# Side-chain swaps in a minibinder for the methyltransferase RsmD

The target is the 16S rRNA (guanine(966)-N(2))-methyltransferase RsmD from Chloroflexota: MRVEGGSARGIELKAPRSRSVRPTTSLTRQAVFSMLQNSDCPCDVVLDLFAGSGALGIEALSRGASWADFVDNNRESCAVIKQNLERTGFKDRAAVHCMAANRAVAAMERAYDVVFLDPPYDDPSTGDLLAELAASSRLSPGALLVVSHGDRHPLADSYGTLTLTKKRRYGDSHIFIYRKEEQSG

The starting binder has 64 residues: MRAVKRRFQRRLLKLKNPEYRERARAGFRKFARAYRKGGPEERRRYEEAYRRAMDEFFARAFAA

Predicted starting complex, target first:
Amino acid sequence: MRVEGGSARGIELKAPRSRSVRPTTSLTRQAVFSMLQNSDCPCDVVLDLFAGSGALGIEALSRGASWADFVDNNRESCAVIKQNLERTGFKDRAAVHCMAANRAVAAMERAYDVVFLDPPYDDPSTGDLLAELAASSRLSPGALLVVSHGDRHPLADSYGTLTLTKKRRYGDSHIFIYRKEEQSG
Amino acid sequence: MRAVKRRFQRRLLKLKNPEYRERARAGFRKFARAYRKGGPEERRRYEEAYRRAMDEFFARAFAA
């Protein structure tokens, strides 16, 4: 797969060999980033919680994000993400965390504008993770959460301050976008 | 919007002071909300006003 836009456009990314789930398609990535670029979200500090190859977080860096944290509990995936950060030249604007997503949410200290949740195969724990993120200090005002998820374990329309604002089908993926609601003055 | 956001992101990337970064991000968010609600002529006016305000903001932020 290749970076679709931004400063690293066209650079080829490696994929983990142990992944049985298809990577997010070029069409789906382009659609996600079109929605993000048209949003009121700054898209500056990004968290990629099931990073895989890191394609989503790297695309965000290529399109101007100043920082991306990448989380994957698979050691091969973490090594691949590091290689891809070297290939794209984004190593100094990123960190890779080889740990479970819920541990990462508890351990991270940054507040994020965008959080990607692209777990393998319809993970039943995705709703619990959304609830944990909603209760956490990890979300900047107006943060967007971009969730790839199927229909087998339905997601709620809200999780605390997170409200579902968009649900779209893109090829084999269903994309849910949640927004952190703020009572602003 | 896309061109304005790209310029904002490039300048924000160079801005190191956390307080100035947060102010820049809040200002962009306020602009983007107004832009989304406006029609074509309002959007053009909002973009022009925002560009001017942010040029002043970033000039001050980088001088500090």

The site centres on the target's loop from Ser39 to Asp44, flanked by Gln37, Gly64, Ser66 and Asp113, and the binder meets it with its first two helices. All structures and outcomes here are predicted by computer, and none has been measured.

Each variant is compared with the parent sequence, the best design up to that point. Swaps are always in the binder.

## 1. Position 25

What does lysine in place of Arg25 do? It is expected to enhance affinity, and this variant becomes the parent sequence. On helix 2, lysine keeps arginine's packing on the target's Pro42 and its salt bridges to Asp44 and Asp113. It gives up a hydrogen bond to Ser140 but packs against Asp44, so its compact charged tip may fit these acids better.

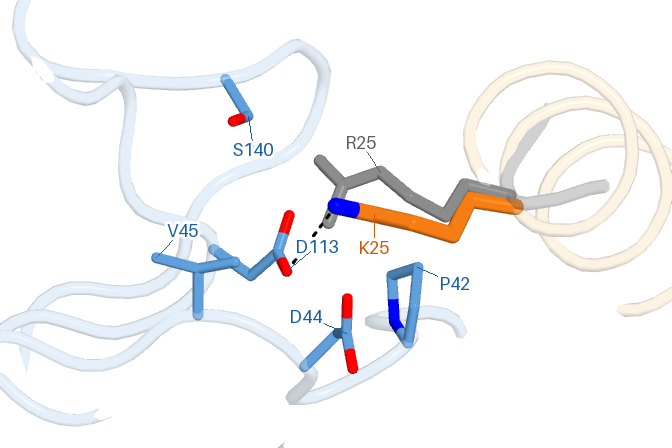
Lysine (orange) in place of Arg25 (gray), with the target's Pro42, Asp44 and Asp113 in blue. Only one of the repeated predictions is pictured each time, with dashes for its possible hydrogen bonds; the text goes by what most predictions agree on, which may be fewer bonds.

## 2. Positions 2 and 22

How do lysine in place of Arg2 and isoleucine in place of Glu22 fare together? They are expected to reduce affinity. Position 2 loses its faint touch on the target's Gln37, while Ile22 packs on Val45 and Ser66, where glutamate had no steady partner. The binder also sits differently, so the new hydrophobic contact may come at the cost of the earlier fit.

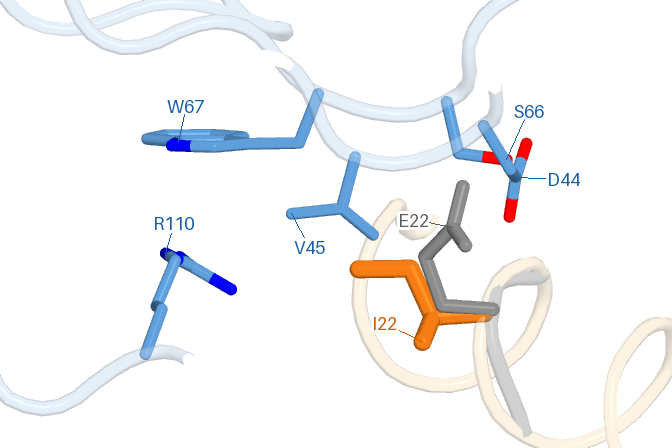
Isoleucine in place of Glu22 near the target's Val45 and Ser66, with the old binder laid onto the new pose.

## 3. Position 2

What about histidine in place of Arg2? Expected affinity is about the same, and the parent sequence stays. Histidine packs on the target's Gln37 and hydrogen-bonds to Asn38, whereas arginine only grazes Gln37. Extra contacts at this end of helix 1 apparently add little.

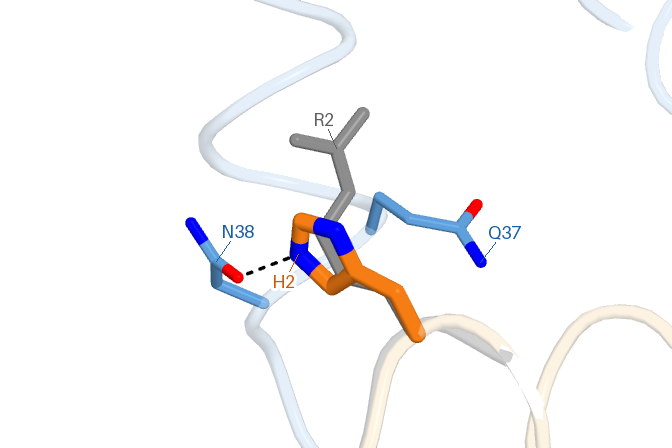
Histidine in place of Arg2, with the target's Gln37 and Asn38.

## 4. Position 5

What happens with asparagine in place of Lys5? The swap is expected to reduce affinity. From helix 1, lysine hydrogen-bonds to the target's backbone at Leu36, Ser39 and Cys41. Asparagine still packs on Gln37 but bonds only to that residue's backbone, probably lacking the reach and charge to engage the other carbonyl oxygens.

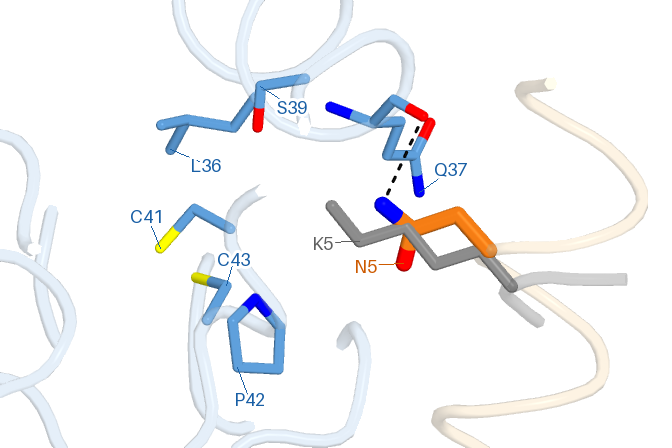
Asparagine in place of Lys5, with the target's Leu36, Gln37, Ser39 and Cys41.

## 5. Position 12

How does phenylalanine in place of Leu12 fare? Affinity is expected to fall sharply. Leucine on helix 1 packs against the target's Asp44, but with phenylalanine the binder has no reliable placement. A rigid ring may be too bulky here.

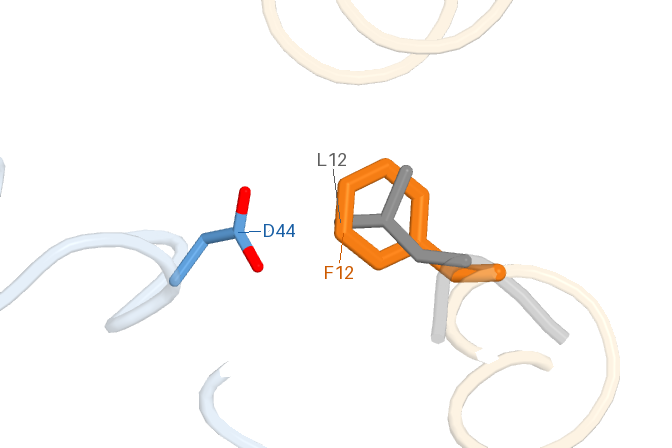
Phenylalanine in place of Leu12, with the target's Asp44.

## 6. Position 9

What follows from glutamate in place of Gln9? It is expected to reduce affinity greatly. Glutamine on helix 1 hydrogen-bonds to the backbone of the target's Pro42, while glutamate merely brushes that area. A carboxylate cannot donate a hydrogen bond to a carbonyl, and the nearby acids may repel it.

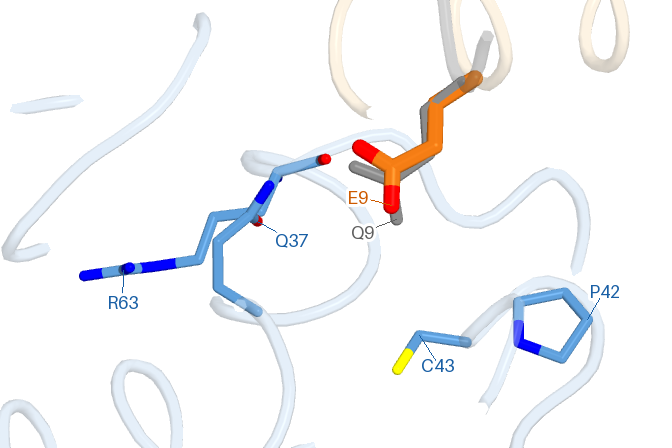
Glutamate in place of Gln9, with the target's Gln37, Pro42 and Arg63.

## 7. Position 5

And arginine in place of Lys5? This swap is expected to enhance affinity and is carried forward. Arginine keeps lysine's hydrogen bonds to the target's backbone at Leu36, Ser39 and Cys41, and adds Gln37. Its broad guanidinium group seems well suited to bridging carbonyls. The binder's Gln9 also gains packing on the target's Gly64, and Phe28 on Cys41.

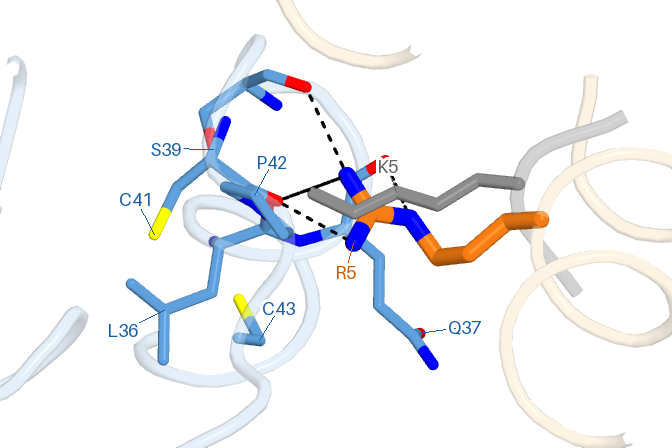
Arginine in place of Lys5, with the target's Leu36, Gln37, Ser39 and Cys41.

## 8. Positions 9 and 36

What comes of threonine in place of Gln9 and tyrosine in place of Arg36? A large drop in affinity is expected. In the parent sequence, Gln9 meets the target's Pro42 and Gly64, and Arg36 on helix 2 packs on Ser39. The variant finds no dependable pose. Threonine may be too short, but either swap could be responsible.

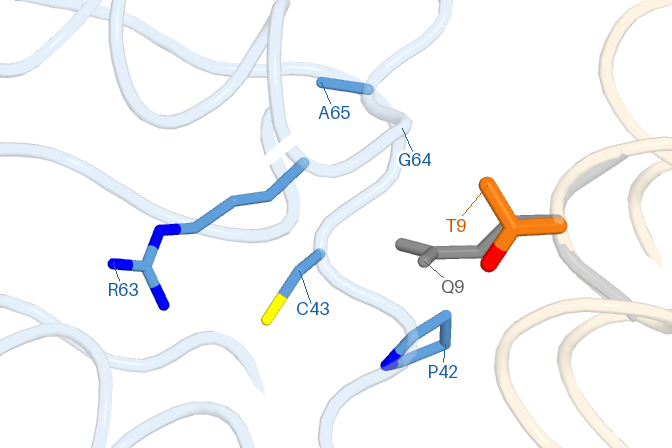
Threonine in place of Gln9 near the target's Pro42 and Gly64, with the variant laid onto the earlier pose.

## 9. Positions 5 and 36

What if we put glutamine in place of Arg5 and lysine in place of Arg36? The pair is expected to reduce affinity severely. Gln5 loses the hydrogen bonds to the target's backbone, and Lys36 leaves Ser39 and only skims Asn38. The loss at position 5 echoes the asparagine variant, though its share is not isolated.

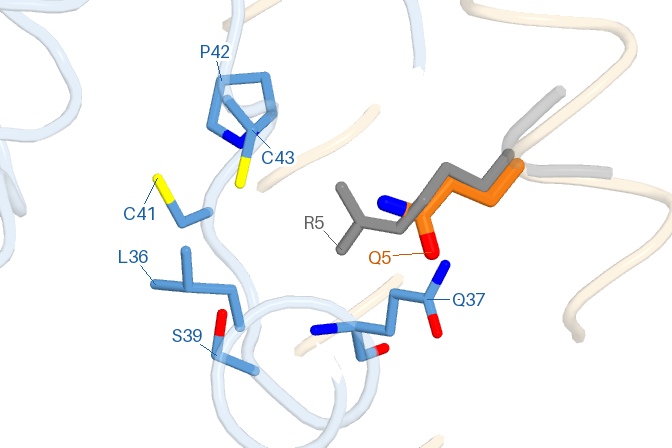
Glutamine in place of Arg5, with the target's Leu36, Gln37, Ser39 and Cys41.

## 10. Position 25

How does the binder respond to alanine in place of Lys25? Its expected affinity is far lower. Lysine packs on the target's Pro42 and pairs with Asp44 and Asp113. A methyl group cannot reach or balance those charges, which may be why no convincing pose emerges.

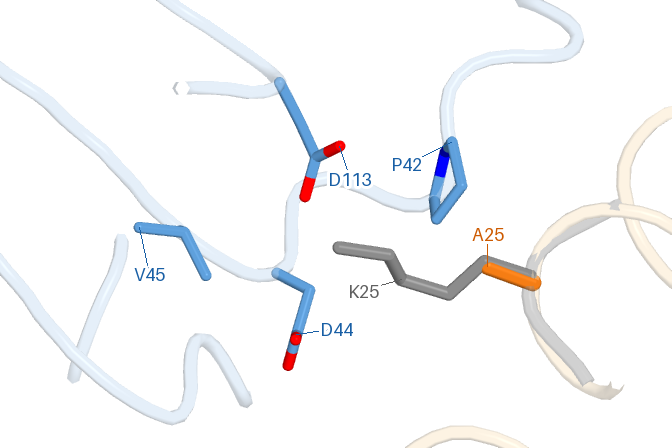
Alanine in place of Lys25 near the target's Pro42, Asp44 and Asp113, with the variant laid onto the earlier pose.

## 11. Positions 33 and 36

What do tyrosine in place of Arg33 and lysine in place of Arg36 do? They are expected to leave affinity essentially unchanged and are not kept. Lys36 packs on the target's Ser39 as arginine does. Tyr33 hardly meets Asp40, giving up salt bridges to Asp40 and Glu182 but also escaping the like charge of Arg179. These effects may cancel.

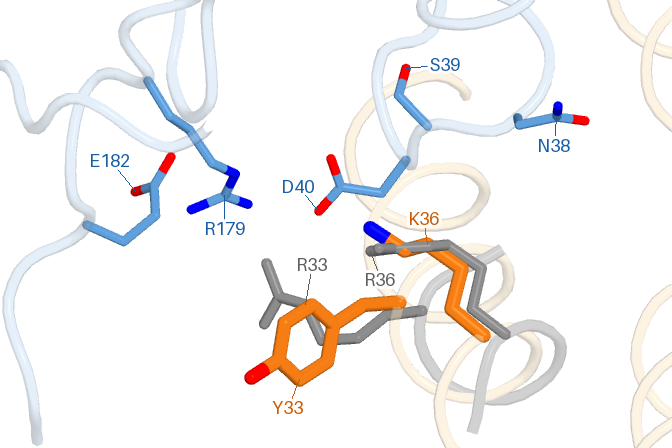
Tyrosine in place of Arg33 and lysine in place of Arg36, with the target's Ser39, Asp40, Arg179 and Glu182.

## 12. Positions 12 and 33

How about methionine in place of Leu12 and glutamine in place of Arg33? Together they are expected to enhance affinity, and both enter the parent sequence. Methionine packs on the target's Asp44 as leucine does, perhaps more adaptably. Gln33 trades its salt bridges for a hydrogen bond and packing with Asp40, bringing no positive charge near Arg179. Neither swap can be credited alone.

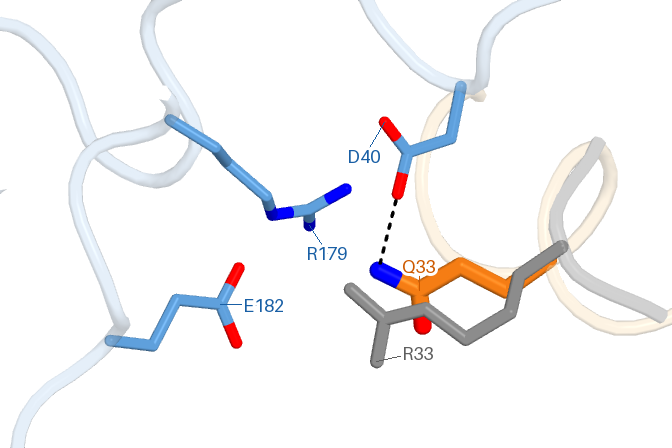
Glutamine in place of Arg33, with the target's Asp40, Arg179 and Glu182.

## 13. Position 20

What is the effect of leucine in place of Tyr20? No real shift in affinity is expected, and the parent sequence stands. Neither side chain makes steady contact with the target from this spot on helix 2. The binder's Met12 loses its packing on the target's Asp44 without evident cost.

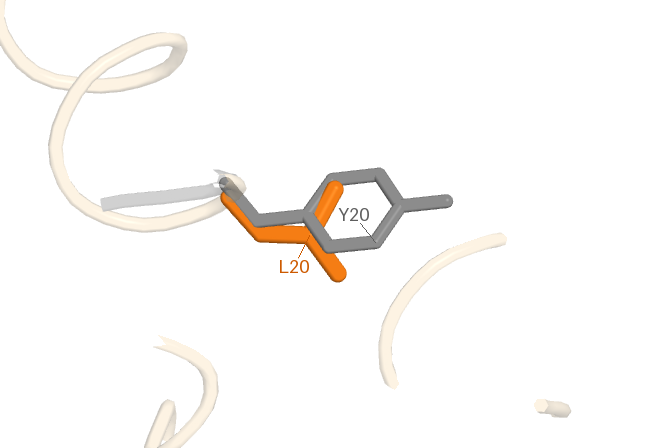
Leucine in place of Tyr20, with no target residue close enough to draw.

## 14. Position 28

What happens with methionine in place of Phe28? This is expected to reduce affinity substantially. Phenylalanine on helix 2 packs on the target's Cys41 and Pro42, whereas methionine makes no lasting contact. Aromatic rings stack well on proline, and a flexible chain probably cannot supply the same flat surface.

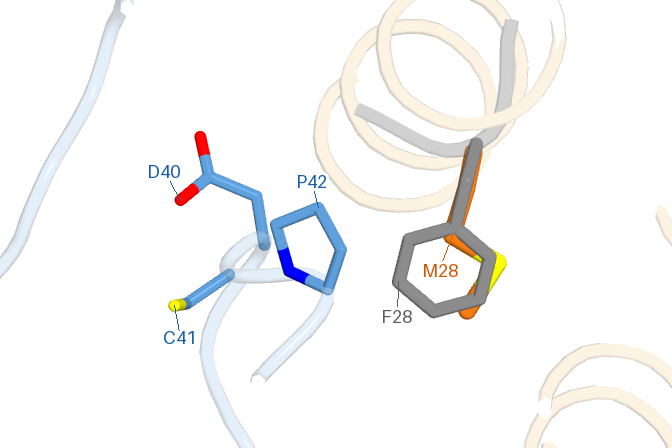
Methionine in place of Phe28, with the target's Cys41 and Pro42.

## 15. Positions 28 and 33

How do leucine in place of Phe28 and histidine in place of Gln33 fare? Expected affinity falls steeply. Leucine holds the target's Pro42 but loses Cys41, and the binder's Arg29 loses its salt bridge to the target's Glu182. Histidine keeps packing and hydrogen bonding with Asp40, so the missing phenyl ring is the likelier, though unproven, cause.

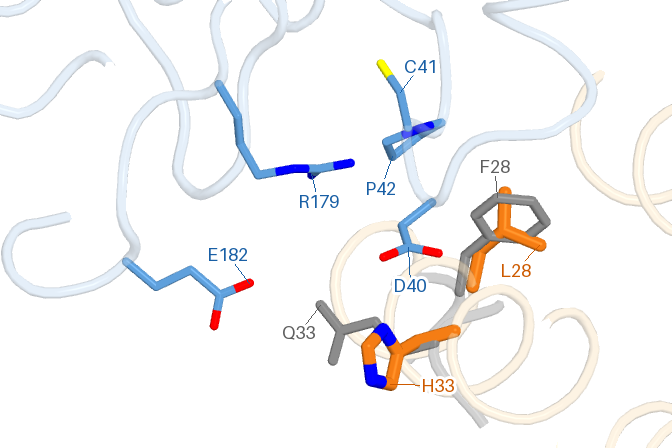
Leucine in place of Phe28 and histidine in place of Gln33, with the target's Asp40, Cys41 and Pro42.

## 16. Positions 25 and 29

What about tryptophan in place of Lys25 and alanine in place of Arg29? They are expected to reduce affinity drastically, and the binder's position becomes uncertain. Lys25 pairs with the target's Asp44 and Asp113, while Arg29 pairs with Glu182 and packs on Pro42 and Pro141. Neither replacement can form a salt bridge, plausibly leaving this acidic surface unmatched.

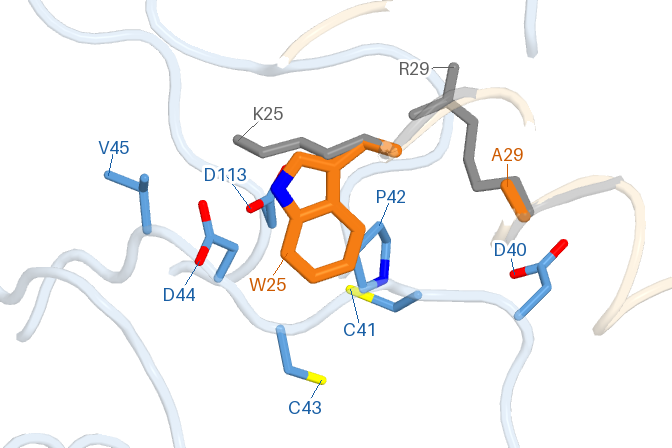
Tryptophan in place of Lys25 and alanine in place of Arg29 near the target's Pro42, Asp44 and Asp113, with the variant laid onto the earlier pose.

## 17. Positions 9 and 28

What results from asparagine in place of Gln9 and leucine in place of Phe28? Much weaker affinity is expected. Asparagine keeps the packing on the target's Gly64 and adds a hydrogen bond to the Arg63 backbone. Leucine again holds Pro42 without Cys41, which points to position 28, although the swaps are not separated.

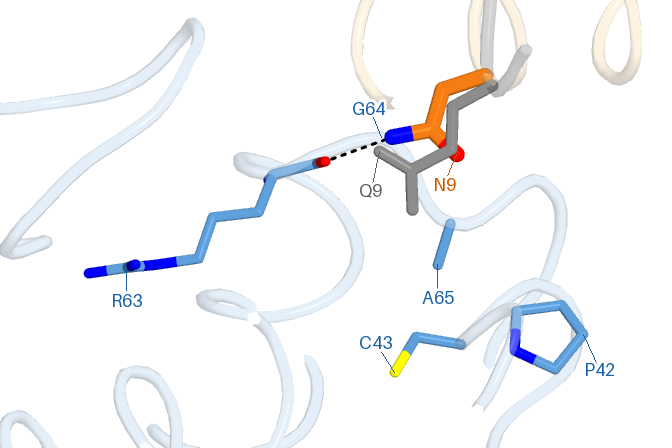
Asparagine in place of Gln9, with the target's Pro42, Arg63 and Gly64.

## What this target wants

The best design is variant 12, with Arg5, Met12, Lys25 and Gln33. It has a confidently modelled interface and is expected to enhance affinity greatly over the start: MRAVRRRFQRRMLKLKNPEYRERAKAGFRKFAQAYRKGGPEERRRYEEAYRRAMDEFFARAFAA

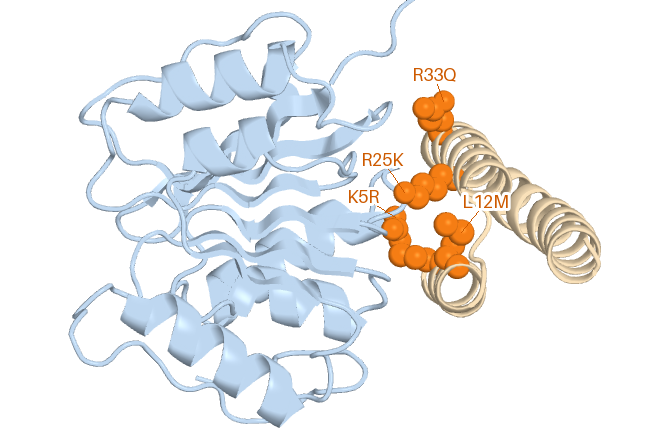
The final complex, with the target pale blue, the binder pale orange and the side chains that differ from the start as orange spheres.

The predictions favor long, positively charged side chains at two binder positions: arginine at 5 for the target's backbone around Gln37 to Cys41, and lysine at 25 for Asp44 and Asp113. They also favor phenylalanine at 28 against Cys41 and Pro42, and glutamine at 9 beside Gly64. Methionine at 12, against Asp44, and glutamine at 33, against Asp40, are favored as a pair. Arg21 and Arg29 add salt bridges to the target's Asp44 and Glu182, though neither is tested alone.

The predictions argue against neutral amides at 5, an acid at 9, a bulky ring at 12, and losing the charge at 25 or the aromatic ring at 28.